# Editing a minibinder against a DUF86 domain-containing protein

Target, a DUF86 domain-containing protein: MKQDKVYLQHILDEIDFMINKSNNLSYESFIESELYTRAFSRSIEIIGEAVKNLSKDFKEKHPEIDWRKIAGMRDKLIHHYFKIDYEILWDVIKHKLPLIKNQISNILSKS

Starting binder, the initial working design: NVEEIFRRVERYQREVFRALERIRENGGSGSSSDDEDYAAYERLYAKYQRARREFDRALDRLERQ

A model of the two together, with the target as the first chain:
Amino acid sequence: MKQDKVYLQHILDEIDFMINKSNNLSYESFIESELYTRAFSRSIEIIGEAVKNLSKDFKEKHPEIDWRKIAGMRDKLIHHYFKIDYEILWDVIKHKLPLIKNQISNILSKS
Amino acid sequence: NVEEIFRRVERYQREVFRALERIRENGGSGSSSDDEDYAAYERLYAKYQRARREFDRALDRLERQ
Repeated sequence: MKQDKVYLQHILDEIDFMINKSNNLSYESFIESELYTRAFSRSIEIIGEAVKNLSKDFKEKHPEIDWRKIAGMRDKLIHHYFKIDYEILWDVIKHKLPLIKNQISNILSKS
Repeated sequence: NVEEIFRRVERYQREVFRALERIRENGGSGSSSDDEDYAAYERLYAKYQRARREFDRALDRLERQ
């Protein structure tokens, strides 16, 4: 569906933002910056919302992607007092997002 | 300032997704009203992209200081 590809592009935009900006940060600089922690946390929320808006048919056609895990990333990051766990957020950005980017880019490139 | 730019990015992002949701709610049949809805989305997306680029540049300036 045309809307599914639009949501995928939004997911990539947020991933690219986080990867590119995190390349210029240490973990220590990241957790000391309220601006970066808020911006990256918001990007994770946007990704989850976009995945929830993907059609069921589209997600079924692409079972190689664990859509539930991606949509649930924000919930996994929340711990006591409803605050984001920045160690987990940093790990997601550095180790999970590049893989997700490759998977989604492959989907868009085949169209 | 950077904080104000970020708030604008957040506002436009919410508007962009709301516009996409309206398209889905209206059925997405390819009618002329679908074309108008996608045009409205495209205008909001352009505003969002501009705000995001401003934010990106503001972050770059802070990192170089």

All structures and binding outcomes here were computed predictions, with no experiment behind them.

## The target's Leu35 patch and the interface edges

The first design was Y48N + L59F. Binder Tyr48 had hydrogen-bonded to target Glu14, and binder Leu59 had nestled among target Phe17, Lys21, Leu35 and Tyr36. For this variant, predicted affinity relative to the working design fell. Asn48 only grazed target His10, while Phe59 kept the leucine's partners and added target Ala39. Either the lost hydrogen bond or the bulkier ring could have been responsible.

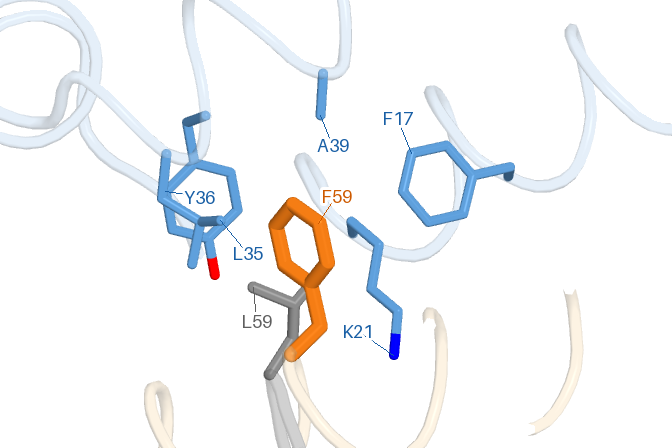
L59F beside target Phe17, Leu35 and Tyr36, with the old side chain in gray, the new one in orange and target residues in blue. These views use one predicted model apiece and draw its polar contacts as dashes; the text follows the consensus of the predictions, so the two can differ.

In R24N + D56E, binder Arg24 had touched target Gln3 and hydrogen-bonded to the backbone of target Asn53, while binder Asp56 had met target Lys21, with a backbone hydrogen bond. Built from the working design, the variant was predicted to be neither stronger nor weaker, and was not kept. Asn24 made only faint contact, whereas Glu56 also reached target Phe17, so a loss may have offset a gain.

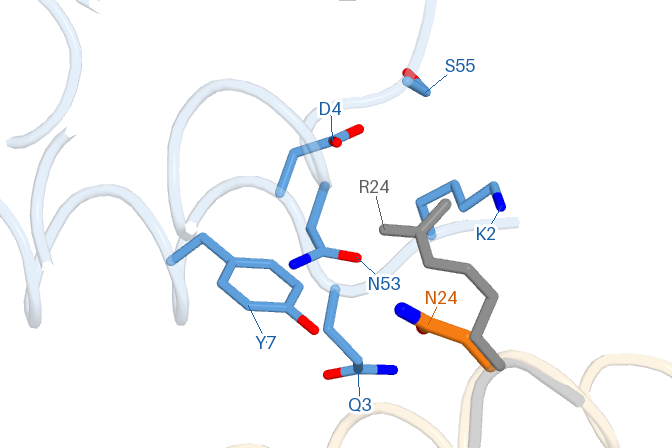
R24N with target Lys2, Gln3, Tyr7 and Asn53.

V2M replaced a valine at the start of the binder's first helix that had rested on target Leu35. Predicted binding after this edit deteriorated. Met2 touched the same leucine, so the contacts did not explain the decline.

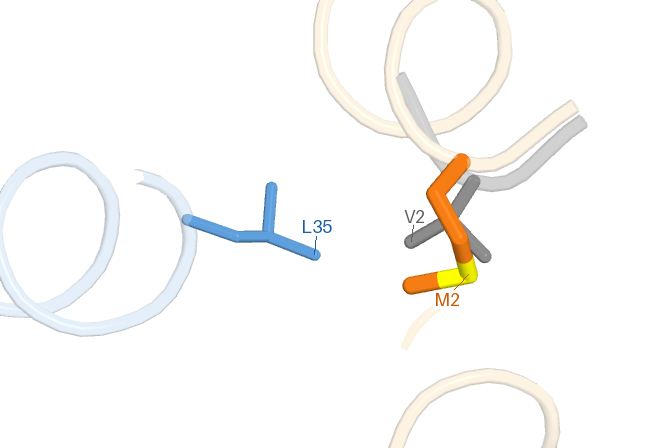
V2M next to target Leu35.

E63H changed a glutamate near the end of the binder's second helix that had leaned on target Tyr36 and hydrogen-bonded to it. Computed affinity stayed level, and the working design stood. His63 lost the bond but lay against target Leu25 and Tyr36, which may have compensated.

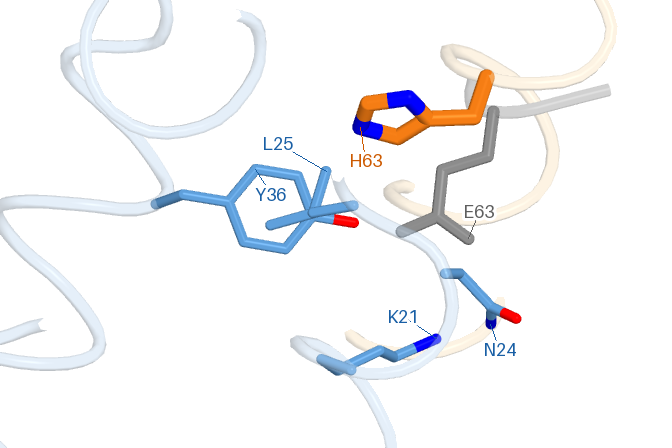
E63H with target Leu25 and Tyr36.

## Around target Tyr7 and Phe17

L20K put a charge on the binder's first helix, where Leu20 had covered target Val6 and Tyr7. The variant was predicted to be a far weaker binder than the working design. The binder shifted: Lys20 lay by target Glu49 and Asn53 and hydrogen-bonded to the backbone of target Ile46, and binder Phe17 left target Tyr7 and His10. The largely nonpolar patch probably could not accommodate a charged group, which is costly to remove from water.

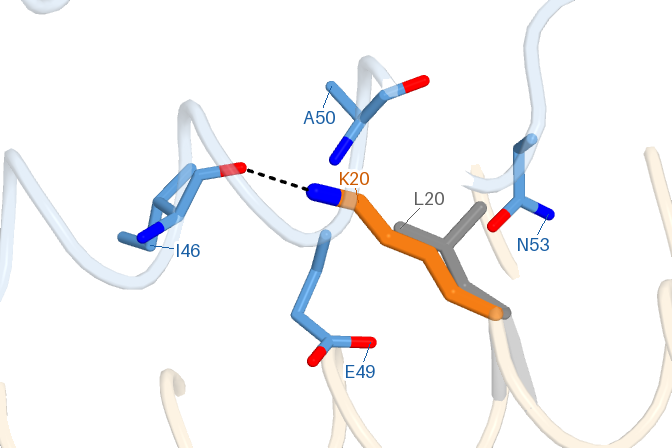
L20K with target Ile46, Glu49 and Asn53, the old binder laid onto the new pose.

In E21N + F55M, binder Glu21 had only brushed target Tyr7, while binder Phe55 had sat against target Phe17, Leu35 and Ala39. Modelled binding remained comparable, and neither edit was kept. Asn21 hydrogen-bonded to target Tyr7 and Asn53, and Met55 retained only target Ala39. The new polar bonds may have balanced the reduced packing.

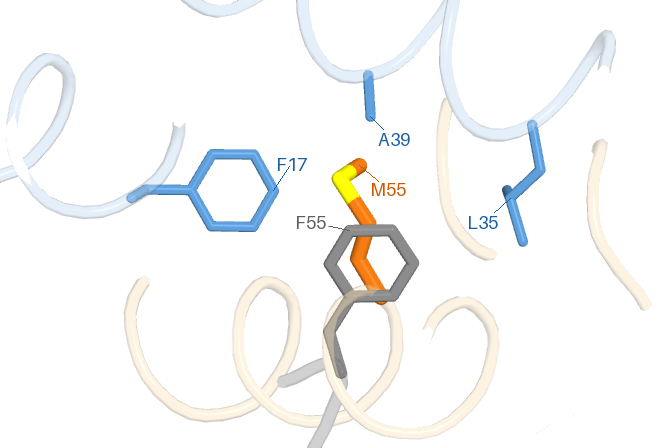
F55M among target Phe17, Leu35 and Ala39.

D56E was then made alone, lengthening the binder aspartate that had lain against target Lys21. Predicted affinity rose, and this became the working design. Glu56 kept the lysine contact and backbone hydrogen bond and also touched target Phe17. Its extra methylene probably let it reach the ring while keeping a negative charge near the lysine.

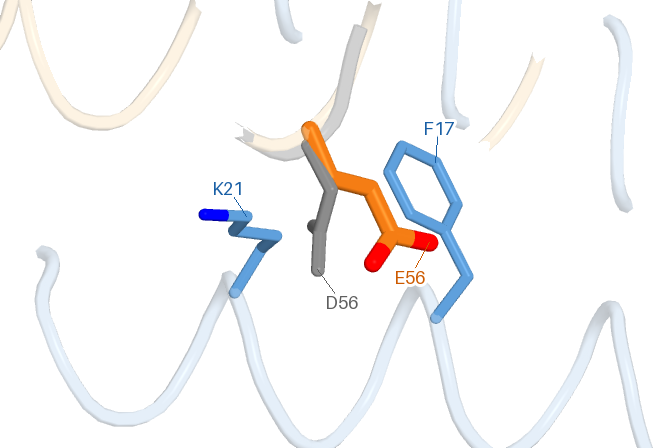
D56E with target Phe17 and Lys21.

## The face around target Lys21 and Tyr36

L59V shortened the binder leucine seated among target Phe17, Lys21, Leu35 and Tyr36. Made from the new working design, it was by far the weaker binder in the prediction. Val59 reached only target Tyr36. Nearby, binder Phe55 lost target Leu35, and binder Glu63 lost its hydrogen bond to target Tyr36. Valine was probably too short to fill this hollow.

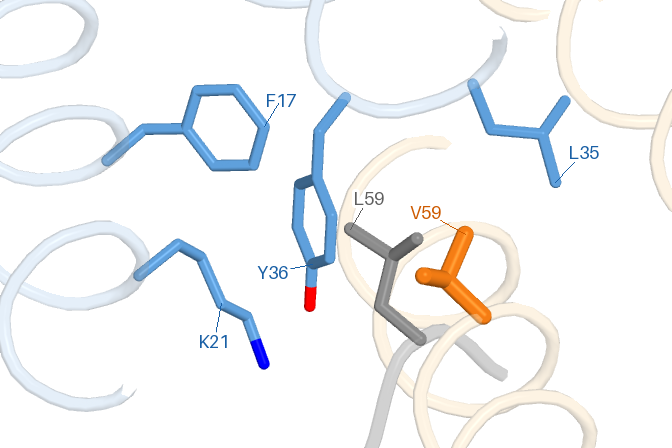
L59V among target Phe17, Lys21, Leu35 and Tyr36.

E56F + E63F replaced two binder acids with rings: Glu56 had touched target Phe17 and Lys21, and Glu63 target Tyr36. Predicted binding remained comparable, leaving the working design in place. The binder settled differently, with Phe56 adding target Tyr36, Ala39 and Phe40, and Phe63 meeting target Ser33 and Tyr36. Binder Phe17 came away from target Tyr7 and His10, so gains at one end may have been paid for at the other.

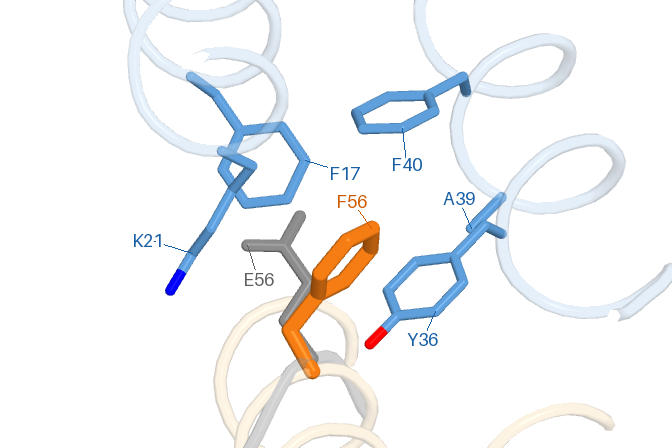
E56F with target Phe17, Tyr36 and Phe40, the old binder laid onto the new pose.

L59F + E63N altered binder Leu59, in the hollow by target Phe17 and Leu35, and binder Glu63, bonded to target Tyr36. Predicted affinity fell sharply. Both new residues kept the old partners, so local contacts did not explain the drop. Farther away, the losses included binder Val2's contact with target Leu35 and binder Tyr41's hydrogen bond to target His10. Both designs containing Phe59 had declined, hinting at crowding, but that edit was never isolated.

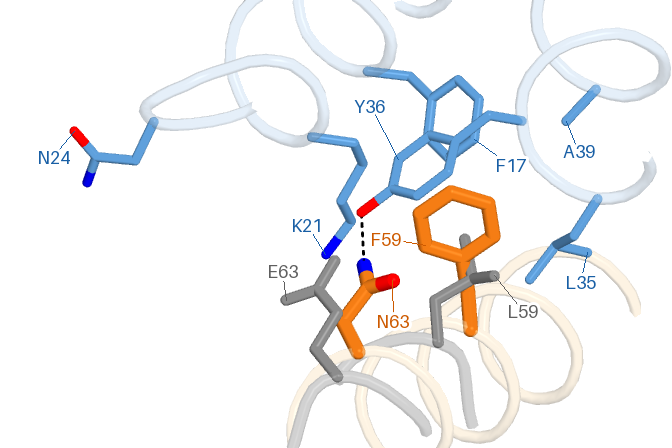
L59F + E63N with target Phe17, Lys21, Leu35 and Tyr36.

Y48F + E56H removed the binder hydroxyl that had bonded to target Glu14 and the binder acid beside target Phe17 and Lys21. This variant was computed to be a much weaker binder than the working design. Phe48 scarcely reached target Glu14, while His56 kept the glutamate's contacts. The missing hydrogen bond, the missing charge near the lysine, or both may have mattered.

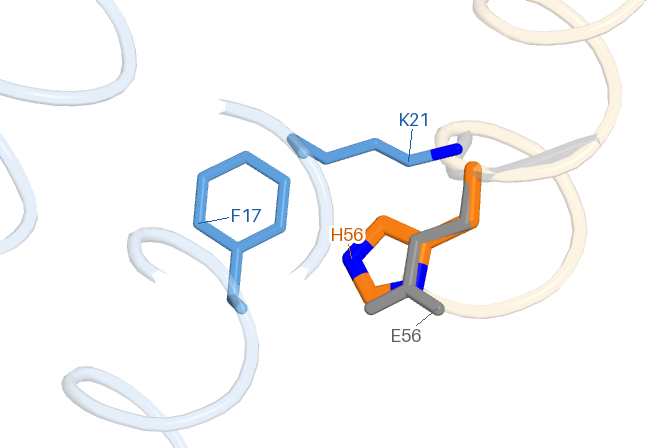
E56H beside target Phe17 and Lys21.

In F6L + E63R, binder Phe6 had rested on target Arg38 and Ala39, and binder Glu63 had bonded to target Tyr36. Predicted binding deteriorated greatly. Leu6 kept only target Arg38, Arg63 merely skimmed target Asn24 and Tyr36, and binder Leu59 lost target Lys21. A smaller side chain at 6 and a positive charge near that lysine were both plausible causes.

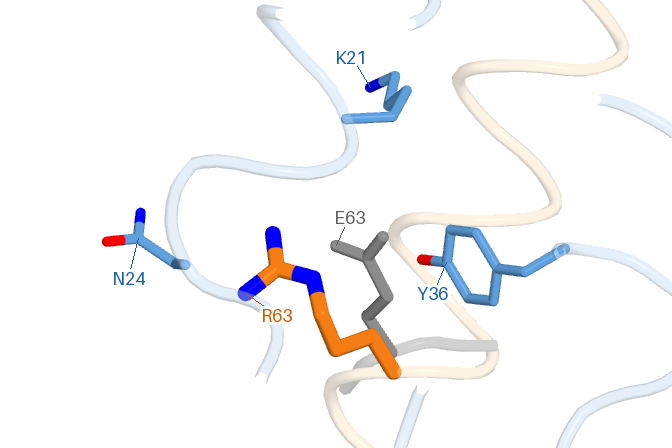
E63R with target Lys21, Asn24 and Tyr36.

## From target His10 and Glu14 to Leu35

Y45M replaced a tyrosine on the binder's second helix that had lain against target His10 and hydrogen-bonded to target Asp13. Modelled affinity fell. Met45 still touched the histidine but had no hydroxyl to offer the aspartate, which probably accounted for the loss.

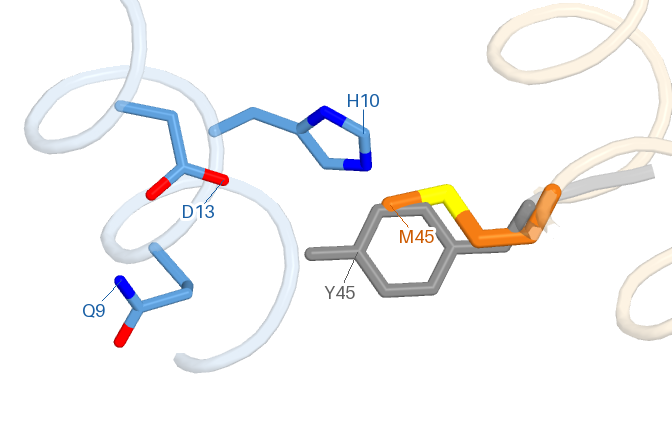
Y45M with target Gln9, His10 and Asp13.

In E3W + F17L, binder Glu3 had formed a salt bridge with target Arg38, and binder Phe17 had sat among target Tyr7, His10, Ile46, Glu49 and Ala50. The variant was predicted to bind more weakly than the working design. Trp3 traded the bridge for packing against target Glu34, Leu35 and Arg38, while Leu17 lost target His10 and Ala50. Leucine may have underfilled the pocket, though the lost bridge could also have contributed.

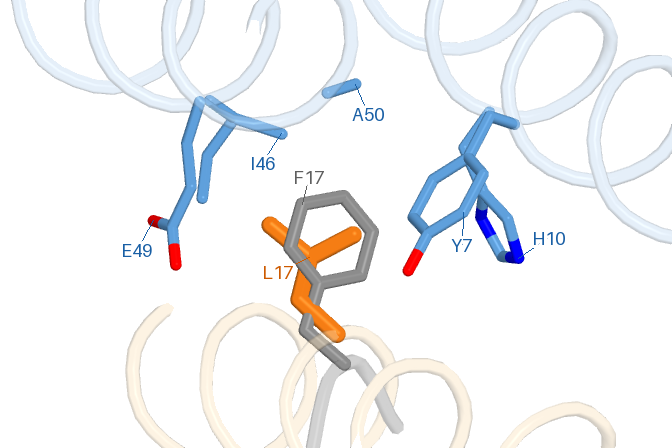
F17L among target Tyr7, His10, Ile46, Glu49 and Ala50.

L62G removed a binder side chain that had only grazed target Leu35. Predicted binding remained comparable, and the edit was not kept. Gly62 made no lasting contact with the target, and the leucine had apparently contributed little.

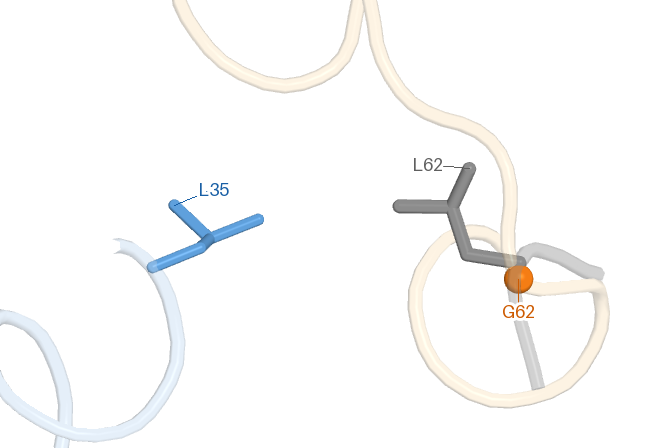
L62G near target Leu35.

In E21I + R52E, binder Glu21 had lightly touched target Tyr7 and Asn53, while binder Arg52 had formed a salt bridge with target Glu14 and rested on target Phe17. Predicted affinity fell steeply. The binder could not be placed reliably, so there were no new contacts to interpret. Repulsion between Glu52 and target Glu14 was a likely cause, although E21I could not be excluded.

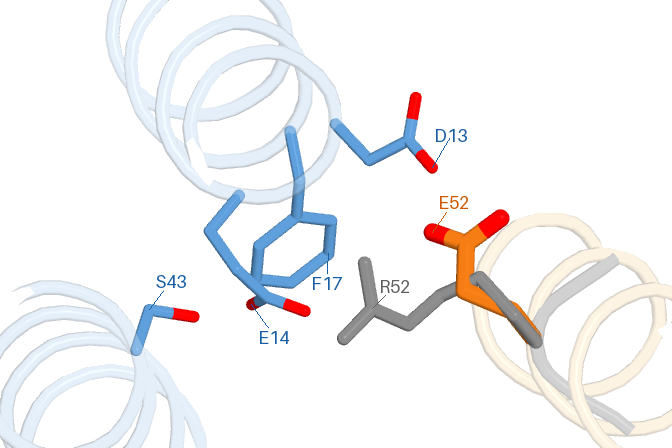
R52E with target Asp13, Glu14 and Phe17.

## The target's N-terminal end

In R24N + Y38W, binder Arg24 had, in the working design, lain against target Asn53 and hydrogen-bonded to it, and binder Tyr38 had touched target Lys2. The variant was predicted to be the stronger binder and became the working design. Asn24 hydrogen-bonded to target Gln3, and Trp38 spread over target Lys2, Gln3 and Val6. The earlier R24N + D56E design lacked only the tryptophan and had merely matched the start, so the larger ring probably supplied the gain.

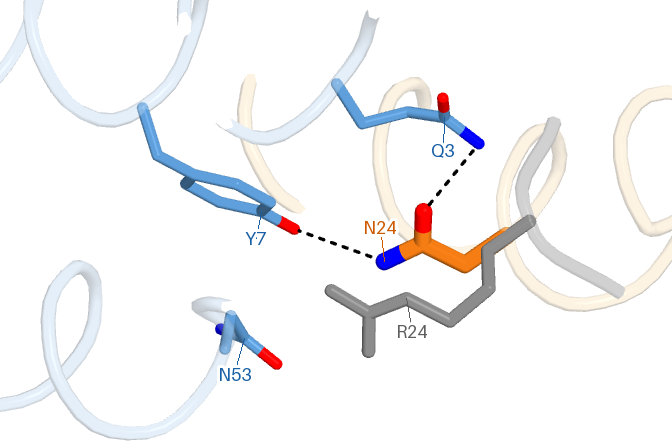
R24N with target Gln3, Tyr7 and Asn53.

L20V + G27E changed binder Leu20, which had covered target Val6 and Tyr7, and a binder loop glycine with no persistent contact. Predicted binding deteriorated. Val20 touched target Gln3 and Tyr7 but no longer Val6, and Glu27 hydrogen-bonded to target Gln3. The shorter side chain may have cost more than the bond returned, or the loop may have needed glycine's flexibility.

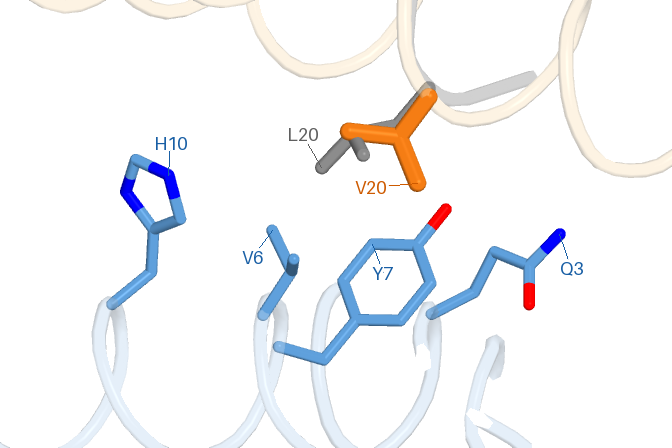
L20V with target Gln3, Val6 and Tyr7.

## The whole interface

The best design carried R24N + Y38W + D56E and was predicted to bind far better than the start, with a confidently modelled interface.

Final sequence: NVEEIFRRVERYQREVFRALERINENGGSGSSSDDEDWAAYERLYAKYQRARREFERALDRLERQ

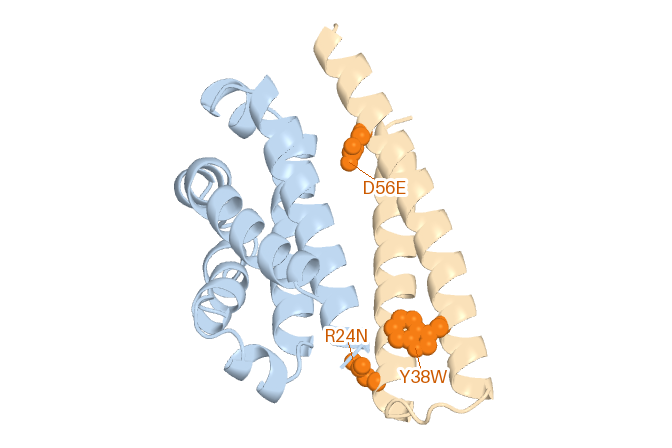
The final complex, with the target in pale blue, the binder in pale orange and the side chains from R24N + Y38W + D56E as orange spheres.

The predictions favored well-fitted nonpolar side chains at both ends of the interface. At one end, binder Leu59 filled the hollow formed by target Phe17, Lys21, Leu35 and Tyr36, and binder position 2 did better with valine than methionine. At the other, binder Leu20 covered target Val6 and Tyr7, and binder Trp38 spanned target Lys2, Gln3 and Val6. Rings at binder positions 6 and 17 also seemed useful, though they were changed only in paired edits.

Between the ends, the predictions favored polar partners for the target's charges: binder Tyr45 for target Asp13, binder Glu56 beside target Lys21 and, on evidence from paired edits, binder Tyr48 and Arg52 for target Glu14. Binder position 62 tolerated glycine, and 63 tolerated histidine.

They most clearly disfavored lysine at binder position 20 and valine at 59. Designs with valine at 20, phenylalanine at 59, an acid at 52 or arginine at 63 also fared worse, each alongside another edit. Added contacts did not reliably help when established ones were lost.